Lessons from a nanobody against a HicB antitoxin

The target was a HicB family antitoxin from a type II toxin-antitoxin system of Pseudomonadota, and the sequence used may represent just one domain of it. Its site combined a helix, a neighbouring stretch of strands and the adjoining loops. The binder was a nanobody, numbered here sequentially along its chain. Every structure and outcome below was computed, with designs judged at the predicted interface, and none was measured.

Target sequence: MNVMTVDDYHATIEFDPDLDMFRGEILGLNGGADFYGKNPEELRAEFKRSLQVFLEVCAEKKSKGAGSN

Starting nanobody: QVQLVESGGGLVQTGGSLRLSCAASGRTQILNSMGWFRQAPGKEREFVSSIRFDIDRTFYANSVKGRFTISRDNAKNTVYLQMNSLKAEDTAVYYCAAVIRIFRLEDGNDGLDYWGQGTQVTVSS

Backbone model:
């Protein structure tokens, strides 16, 4: 199992032969986010982008839903 | 939040062509795909075409393959649907849809997609 780490998050990395790309799926989220890249540099950039989107969306929903924060 | 605005619908004769546009605004950086669905009176909404940004792939329903082409412009906030060789059965309200860069949320999947108001396409003989 290949694991990539960014900002204390881990993602599994698997090759997708139909796309000729690697797919990452971020672990430990209370949901699901993935990313695609052709090489390690692209994968790290896409990992960060997908993680940022997930955290921002979750923070926005928590802020609107909670109202107490 | 993201807003989608469709344009380009109208009345056209069988065998004719139309080009639909969908402009996205707002937090467009969170989007991973955009596409088109359509709904004719008394029928369920059906998939037409989509483009997925992260893998750069296009998808088409069998009923439109070879006649419709989806594309994204260089600004990447607008997608187009070129509709050629139109038939009466293509008459419908066409909706633009977009999906964010998240495939699952624990609190339910509310907010994973966005929809436009729709644009009418009418194909007459």
């Amino acid at each position: 199992m290949n694991v990539m780490t960014v900002d204390d998050y881990h993602a599994t990395i698997e090759f997708d032969p139909d796309l000729d790309m690697f797919r990452g799926e971020i672990l430990g989220l209370n949901g699901g986010a993935d990313f695609y890249g052709k090489n390690p540099e692209e994968l790290r950039a896409e990992f960060k982008r997908s993680l940022q989107v997930f955290l921002e969306v979750c923070a926005e929903k928590k802020s609107k839903g909670a109202g107490s924060n | 939040q993201v807003q989608l605005v469709e344009s380009g619908g109208g009345l056209v004769q069988t065998g004719g062509s139309l080009r639909l546009s969908c402009a996205a605004s707002g937090r467009t950086q969170i989007l991973n795909s955009m596409g088109w669905f359509r709904q004719a009176p008394g029928k369920e909404r059906e998939f037409v075409s989509s483009i997925r940004f992260d893998i750069d792939r296009t998808f088409y329903a069998n009923s439109v393959k070879g006649r419709f082409t989806i594309s994204r412009d260089n600004a990447k906030n607008t997608v187009y649907l070129q509709m050629n060789s139109l038939k009466a059965e293509d008459t419908a309200v066409y909706y633009c849809a977009a999906v964010i860069r998240i495939f699952r949320l624990e609190d339910g999947n509310d907010g994973l997609d966005y929809w436009g108001q729709g644009t009418q396409v009418t194909v007459s003989s």

In the starting model, the nanobody's CDR1 met the target helix, with R27 forming salt bridges to the target's E56 and E60. CDR2 reached the strands, and CDR3 ran between the helix and a loop containing the target's G31 and G32. Each step made one or more substitutions in the baseline, the best design up to that point, and was compared with it.

The first step made F103Q in CDR3, and predicted recognition of the target deteriorated sharply. The binder's F103 had rested against the target's E25, G32, A33 and D34, with a main-chain hydrogen bond to G32. The variant could not be placed reliably, so its contacts were unknown. Glutamine can make the same main-chain bond, which suggested that the loss came from replacing a nonpolar cover with a flexible, polar side chain.

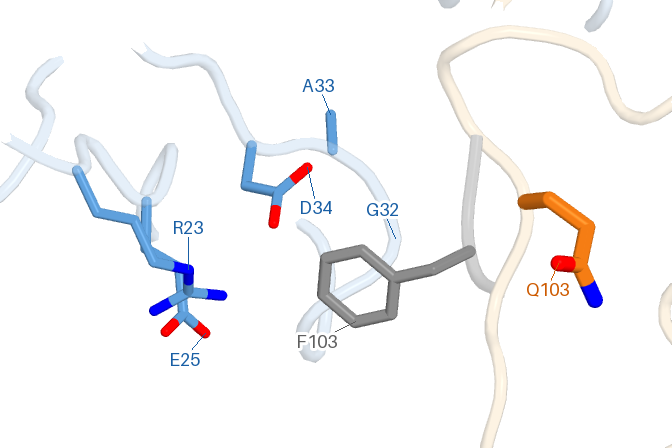
F103Q beside the target's E25, G32, A33 and D34, with the old side chain gray, the new one orange and target residues blue. In every panel, a dashed line is a polar contact in that particular model; only those that persist from model to model count as bonds in the text.

Step 2 made I102L, and modelled binding moved far downward. The binder's I102 had nestled against V53, F54 and V57, a hydrophobic patch on the target helix, whereas the leucine variant found no dependable placement. The two residues have the same size but branch at different carbons, so this patch probably demanded a particular shape as well as a greasy surface.

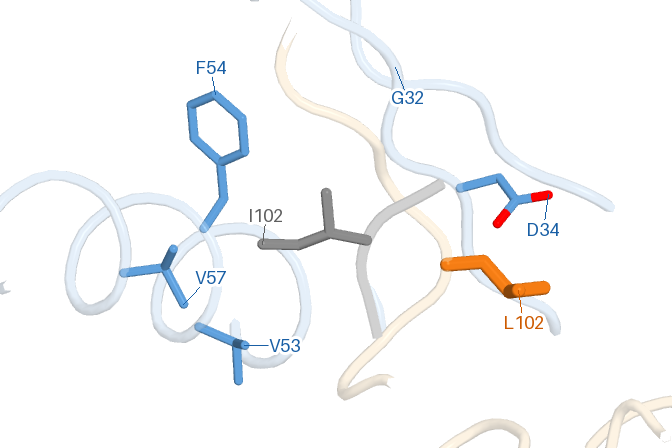
I102L with the target's V53, F54 and V57.

Step 3, I102F, counted as a large downgrade to predicted binding. The nanobody shifted, and its new ring lay among the target's I26, A33, F35, F47, S50, L51 and F54, with a main-chain bond to D34. Position 102 no longer touched V53 or V57, and the neighbouring F103 lost its bond to G32 and its contacts with E25 and D34. The ring apparently found room only by pulling CDR3 out of register.

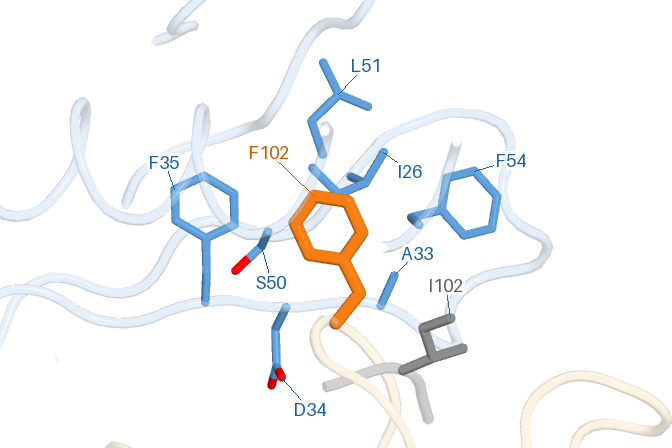
I102F with the target's I26, A33, F35, S50, L51 and F54.

When step 4 made R104N, predicted recognition fell steeply. The binder's R104 had lain across the target's G31 and G32, hydrogen bonding to the backbone of each. No trustworthy arrangement emerged with asparagine. Glycines leave the backbone exposed, and asparagine was perhaps too short to cover that surface.

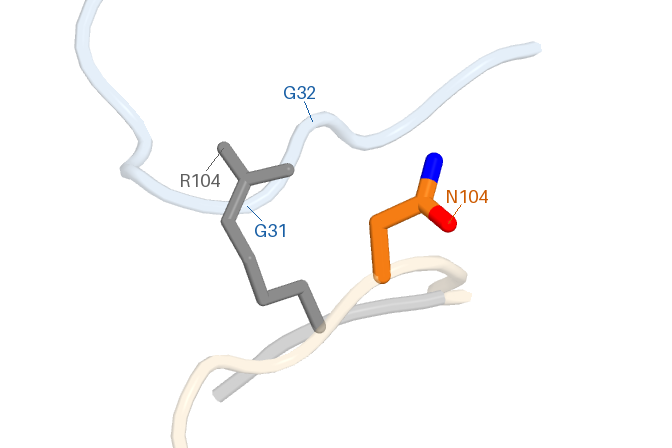
R104N with the target's G31 and G32.

According to the model, binding after R104L in step 5 also dropped a long way. Again the complex was too uncertain to read. Since a polar and a nonpolar replacement had both fared badly, the missing feature might have been arginine's reach, its flat end or its charge.

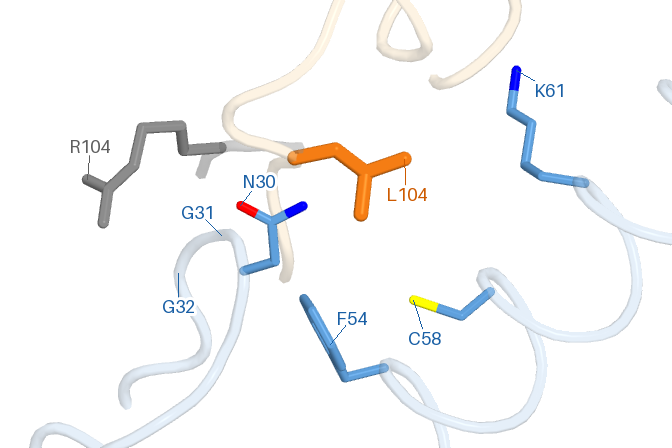
R104L with the target's N30, G31, G32, F54 and K61.

Step 6 combined I30L + R104L, a plain downgrade in predicted binding. In a shifted pose, L30 of CDR1 touched the target's V53 as isoleucine had, but L104 left the glycines for the target's F54 and K61. The binder's R101 exchanged its salt bridge to E46 for one to D34 and moved away from R49. Its L31 gained a main-chain hydrogen bond to R49, and its I102 reached A33. The loss was milder than with R104L alone, so I30L seemed to help in this setting, though its unchanged contact did not explain why.

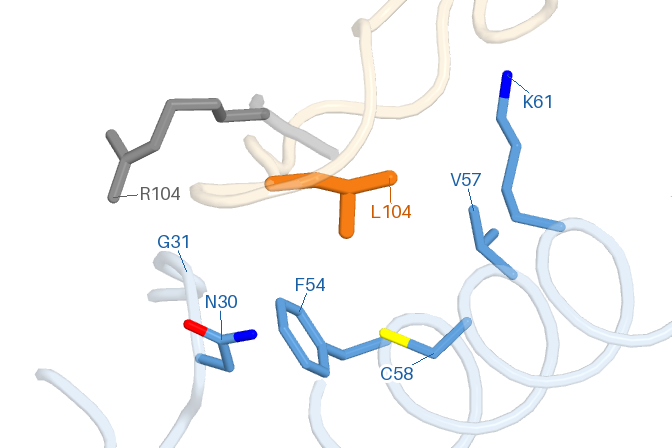
R104L from step 6, with the old binder laid onto the new pose, near the target's N30, G31, F54 and K61.

Once R101P + D107T was made in step 7, expected recognition declined severely. The binder's R101 had stretched along the target's R49, S50 and V53, hydrogen bonding to S50 and pairing with E46, despite the positive R49 nearby. Its D107 had no consistent partner on the target. The variant's position was unresolved. Proline would remove the salt bridge and constrain the loop, making it the likelier cause, but the two substitutions were not separated.

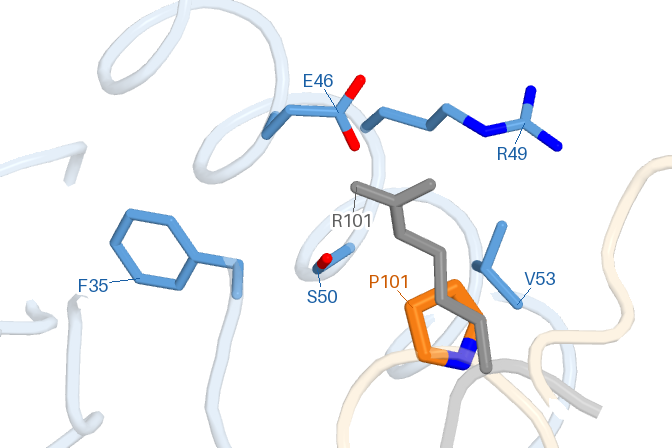
R101P with the target's E46, R49, S50 and V53.

In step 8, modelled binding after I30L + I55W moved strongly downward. The binder's I30 had touched the target's V53, while I55 in CDR2 had fitted against the target's L19, M21 and Y36. The prediction did not settle on a complex. Tryptophan may have been too bulky for this second hydrophobic patch, although I30L could have contributed.

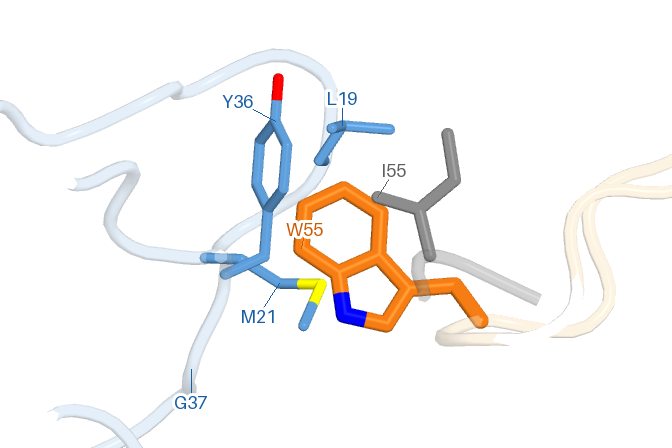
I55W, with the variant laid onto the earlier design's pose, beside the target's L19, M21 and Y36.

Step 9 made I55Q alone, which amounted to a major downgrade in computed binding. No reliable pose replaced the one in which isoleucine met the target's L19, M21 and Y36. An amide gives up favourable contact with water when buried and gains little from nonpolar neighbours. Together with the tryptophan result, this suggested a preference for a compact hydrophobic residue.

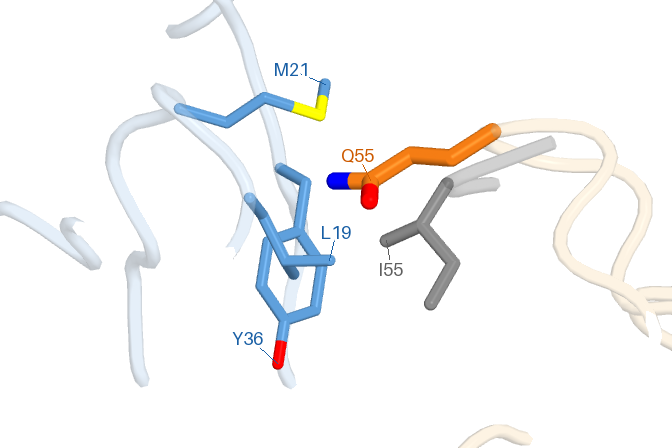
I55Q, with the variant laid onto the earlier design's pose, beside the target's L19, M21 and Y36.

With R101L + F103G in step 10, predicted recognition deteriorated greatly. The model could not locate the binder with any certainty. Leucine could not reproduce R101's polar bonds to the target's E46 and S50, and glycine left no side chain to cover the target's G32, A33 and D34. Either change might have been enough.

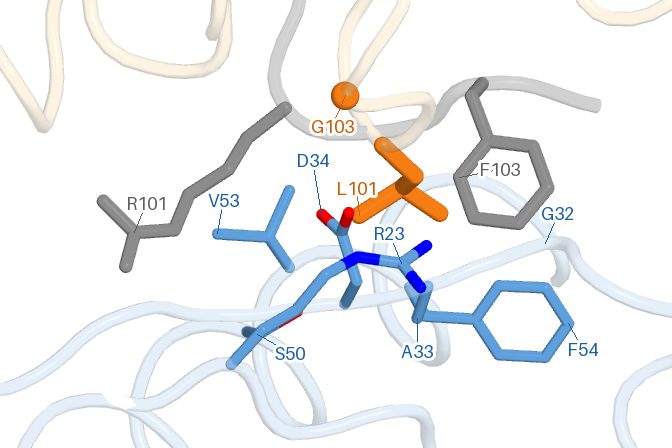
R101L + F103G with the target's G32, A33, D34, S50 and V53.

By the model's account, binding after I30Y in step 11 went far down. The binder's I30 had made a modest contact with the target's V53, and the tyrosine variant had no well-defined placement. Leucine had kept that contact in step 6, so the spot plausibly suited an aliphatic side chain better than a long, rigid phenol.

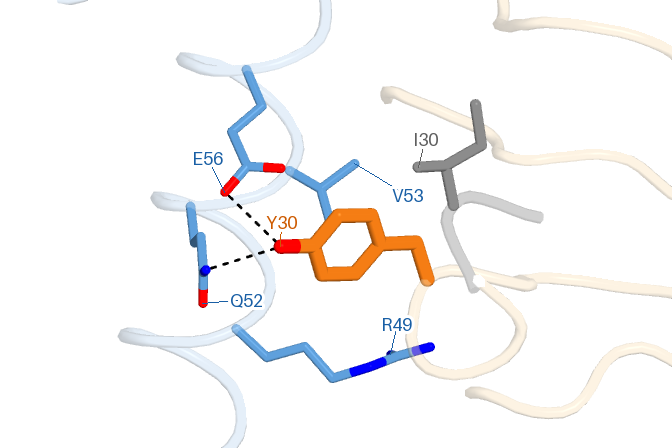
I30Y with the target's R49, Q52, V53 and E56.

Step 12, F103L + D110E, was an upgrade to predicted binding. The binder's L103 kept the main-chain bond to G32 and the contacts with G32, A33 and D34, but no longer touched the target's E25. That glutamate now formed a salt bridge with the binder's R104, which gave up its bond to the backbone of G31. E110 retained D110's main-chain hydrogen bond to the target's K61, and R57 in CDR2 gained a bond to the backbone of the target's D18. Leucine may have preserved the nonpolar cover while freeing E25, but neither substitution was tested alone. Both were carried into the new baseline.

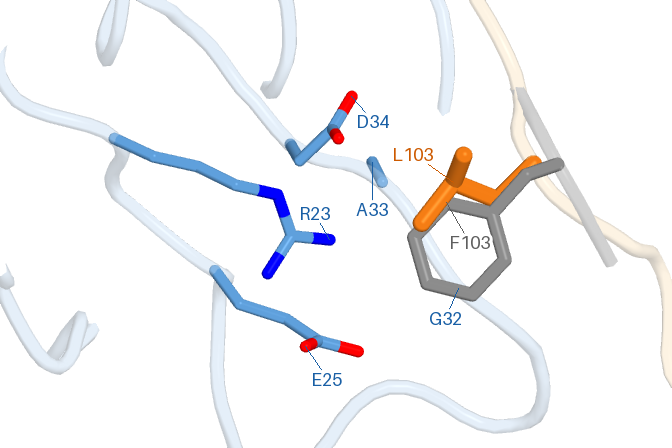
F103L with the target's R23, E25, G32, A33 and D34.

When step 13 introduced D54Y + E106S, expected recognition worsened markedly. The binder's D54 had sat near the like-charged D34 of the target, whereas Y54 lay against M21, Y36 and E46 and hydrogen bonded to E42. In CDR3, S106 kept glutamate's contacts with the target's N30 and added bonds to the backbone of N30 and G31. The binder's R52 also gained a salt bridge to D34, while its Q29 and R57 lost hydrogen bonds to R49 and D18. These mostly attractive changes did not explain so large a loss, and the baseline stood.

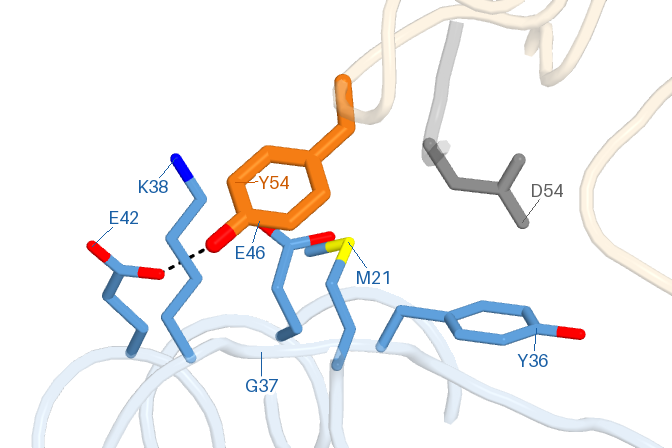
D54Y with the target's M21, Y36, E42 and E46.

In step 14, modelled binding after L31M + L103Y moved well below the baseline. The binder's L31 had only grazed the target's R49, and M31 made no lasting contact. Y103 kept leucine's contacts and hydrogen bonded to the target's E25, while the binder's R104 lost its salt bridge there and returned to the backbone of G31. The binder's R101 also traded contact with S50 for V53. A polar group at 103 may have been unwelcome, as glutamine had hinted, but L31M could have shared the blame.

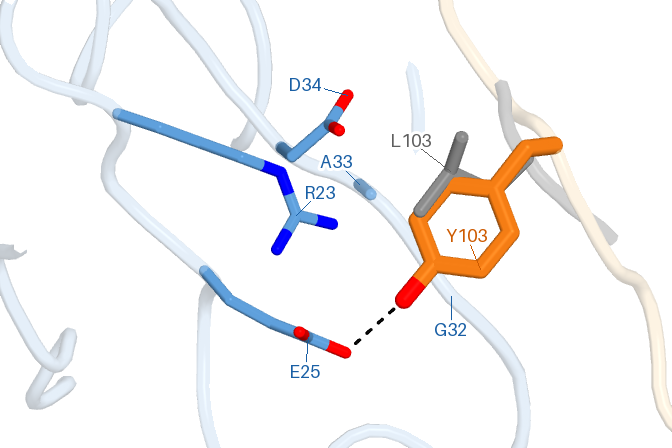
L103Y with the target's R23, E25, G32, A33 and D34.

Step 15 made I55E + R57A in CDR2, a severe downgrade to computed binding. The binder's R57 had leaned on the target's L19 and bonded to the backbone of D18, beside the patch held by I55. The variant gave no credible pose. Alanine would lose that reach, and glutamate would bring a charge to a nonpolar surface. The latter fitted the earlier results at 55, although the effects could not be separated.

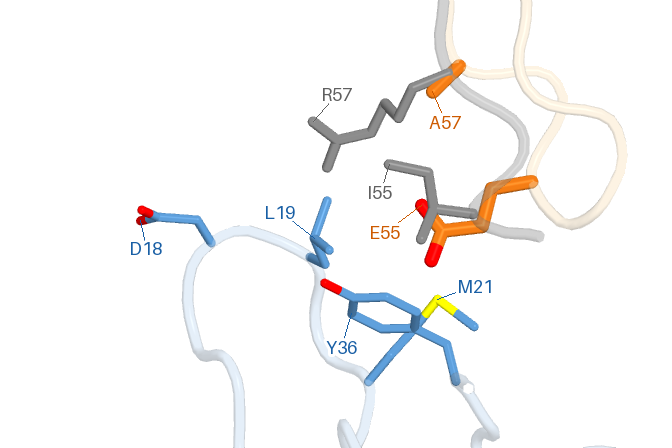
I55E + R57A, with the variant laid onto the earlier design's pose, beside the target's D18, L19, M21 and Y36.

When R104W was made in step 16, predicted recognition improved. Like arginine, the binder's W104 lay over the target's G31 and G32 and kept the main-chain bond to G32. The salt bridge to E25 disappeared, as did a hydrogen bond from the binder's E106 to the target's N30, so positive charge was evidently dispensable here. Arginine and tryptophan both offer a long side chain with a broad, flat group, which may cover exposed glycine backbone better than asparagine or leucine, though those were tried on the earlier baseline. This substitution was kept.

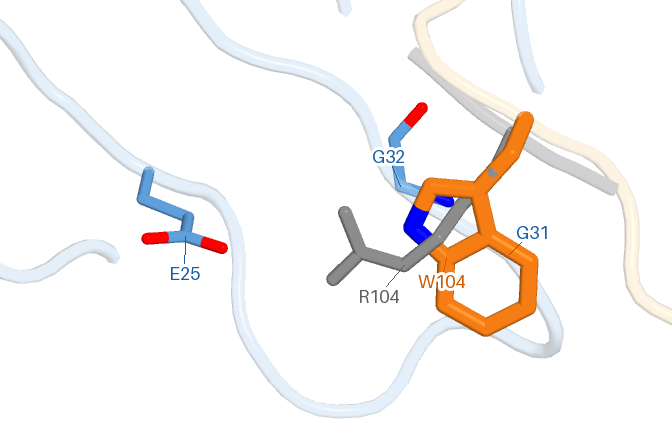
R104W with the target's E25, G31 and G32.

The best design overall thus carried F103L + R104W + D110E. It was predicted to bind far better than the starting nanobody, with a confidently modelled interface.

Final nanobody: QVQLVESGGGLVQTGGSLRLSCAASGRTQILNSMGWFRQAPGKEREFVSSIRFDIDRTFYANSVKGRFTISRDNAKNTVYLQMNSLKAEDTAVYYCAAVIRILWLEDGNEGLDYWGQGTQVTVSS

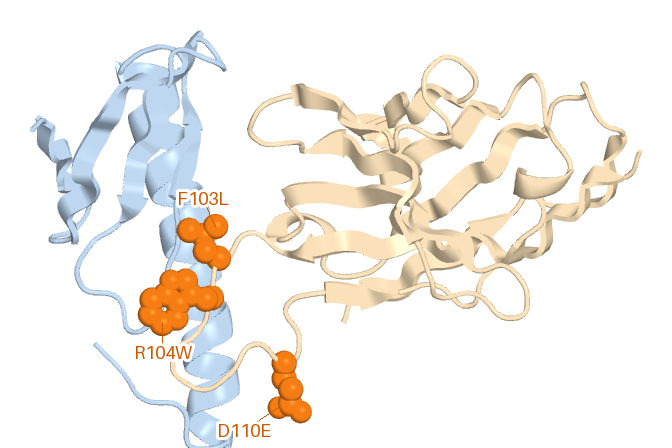
The final complex, with the target pale blue, the binder pale orange and the side chains that differ from the start as orange spheres.

For this target, the predictions favored a CDR3 held in register by main-chain bonds from binder positions 103 and 104 to the target's G32, and from 106 to its N30. They favored isoleucine at 102 against the target's V53, F54 and V57, a nonpolar residue such as leucine at 103, and a large, flat side chain at 104, with tryptophan the best of those tried. Outside CDR3, they favored compact aliphatic residues at 55, against the target's L19, M21 and Y36, and at 30, against its V53. The best design also retained the salt bridges of R27 and R101 to the helix, L105 against the target's F54 and K61, and the main-chain bond from 110 to K61, though none of these was tested in isolation.

The predictions argued against reshaping 102, shortening 104, placing polar groups at 55 or 103, and putting bulky rings at 30 or, less certainly, 55. They also cautioned against trusting added hydrogen bonds, since designs that gained them could still fare much worse.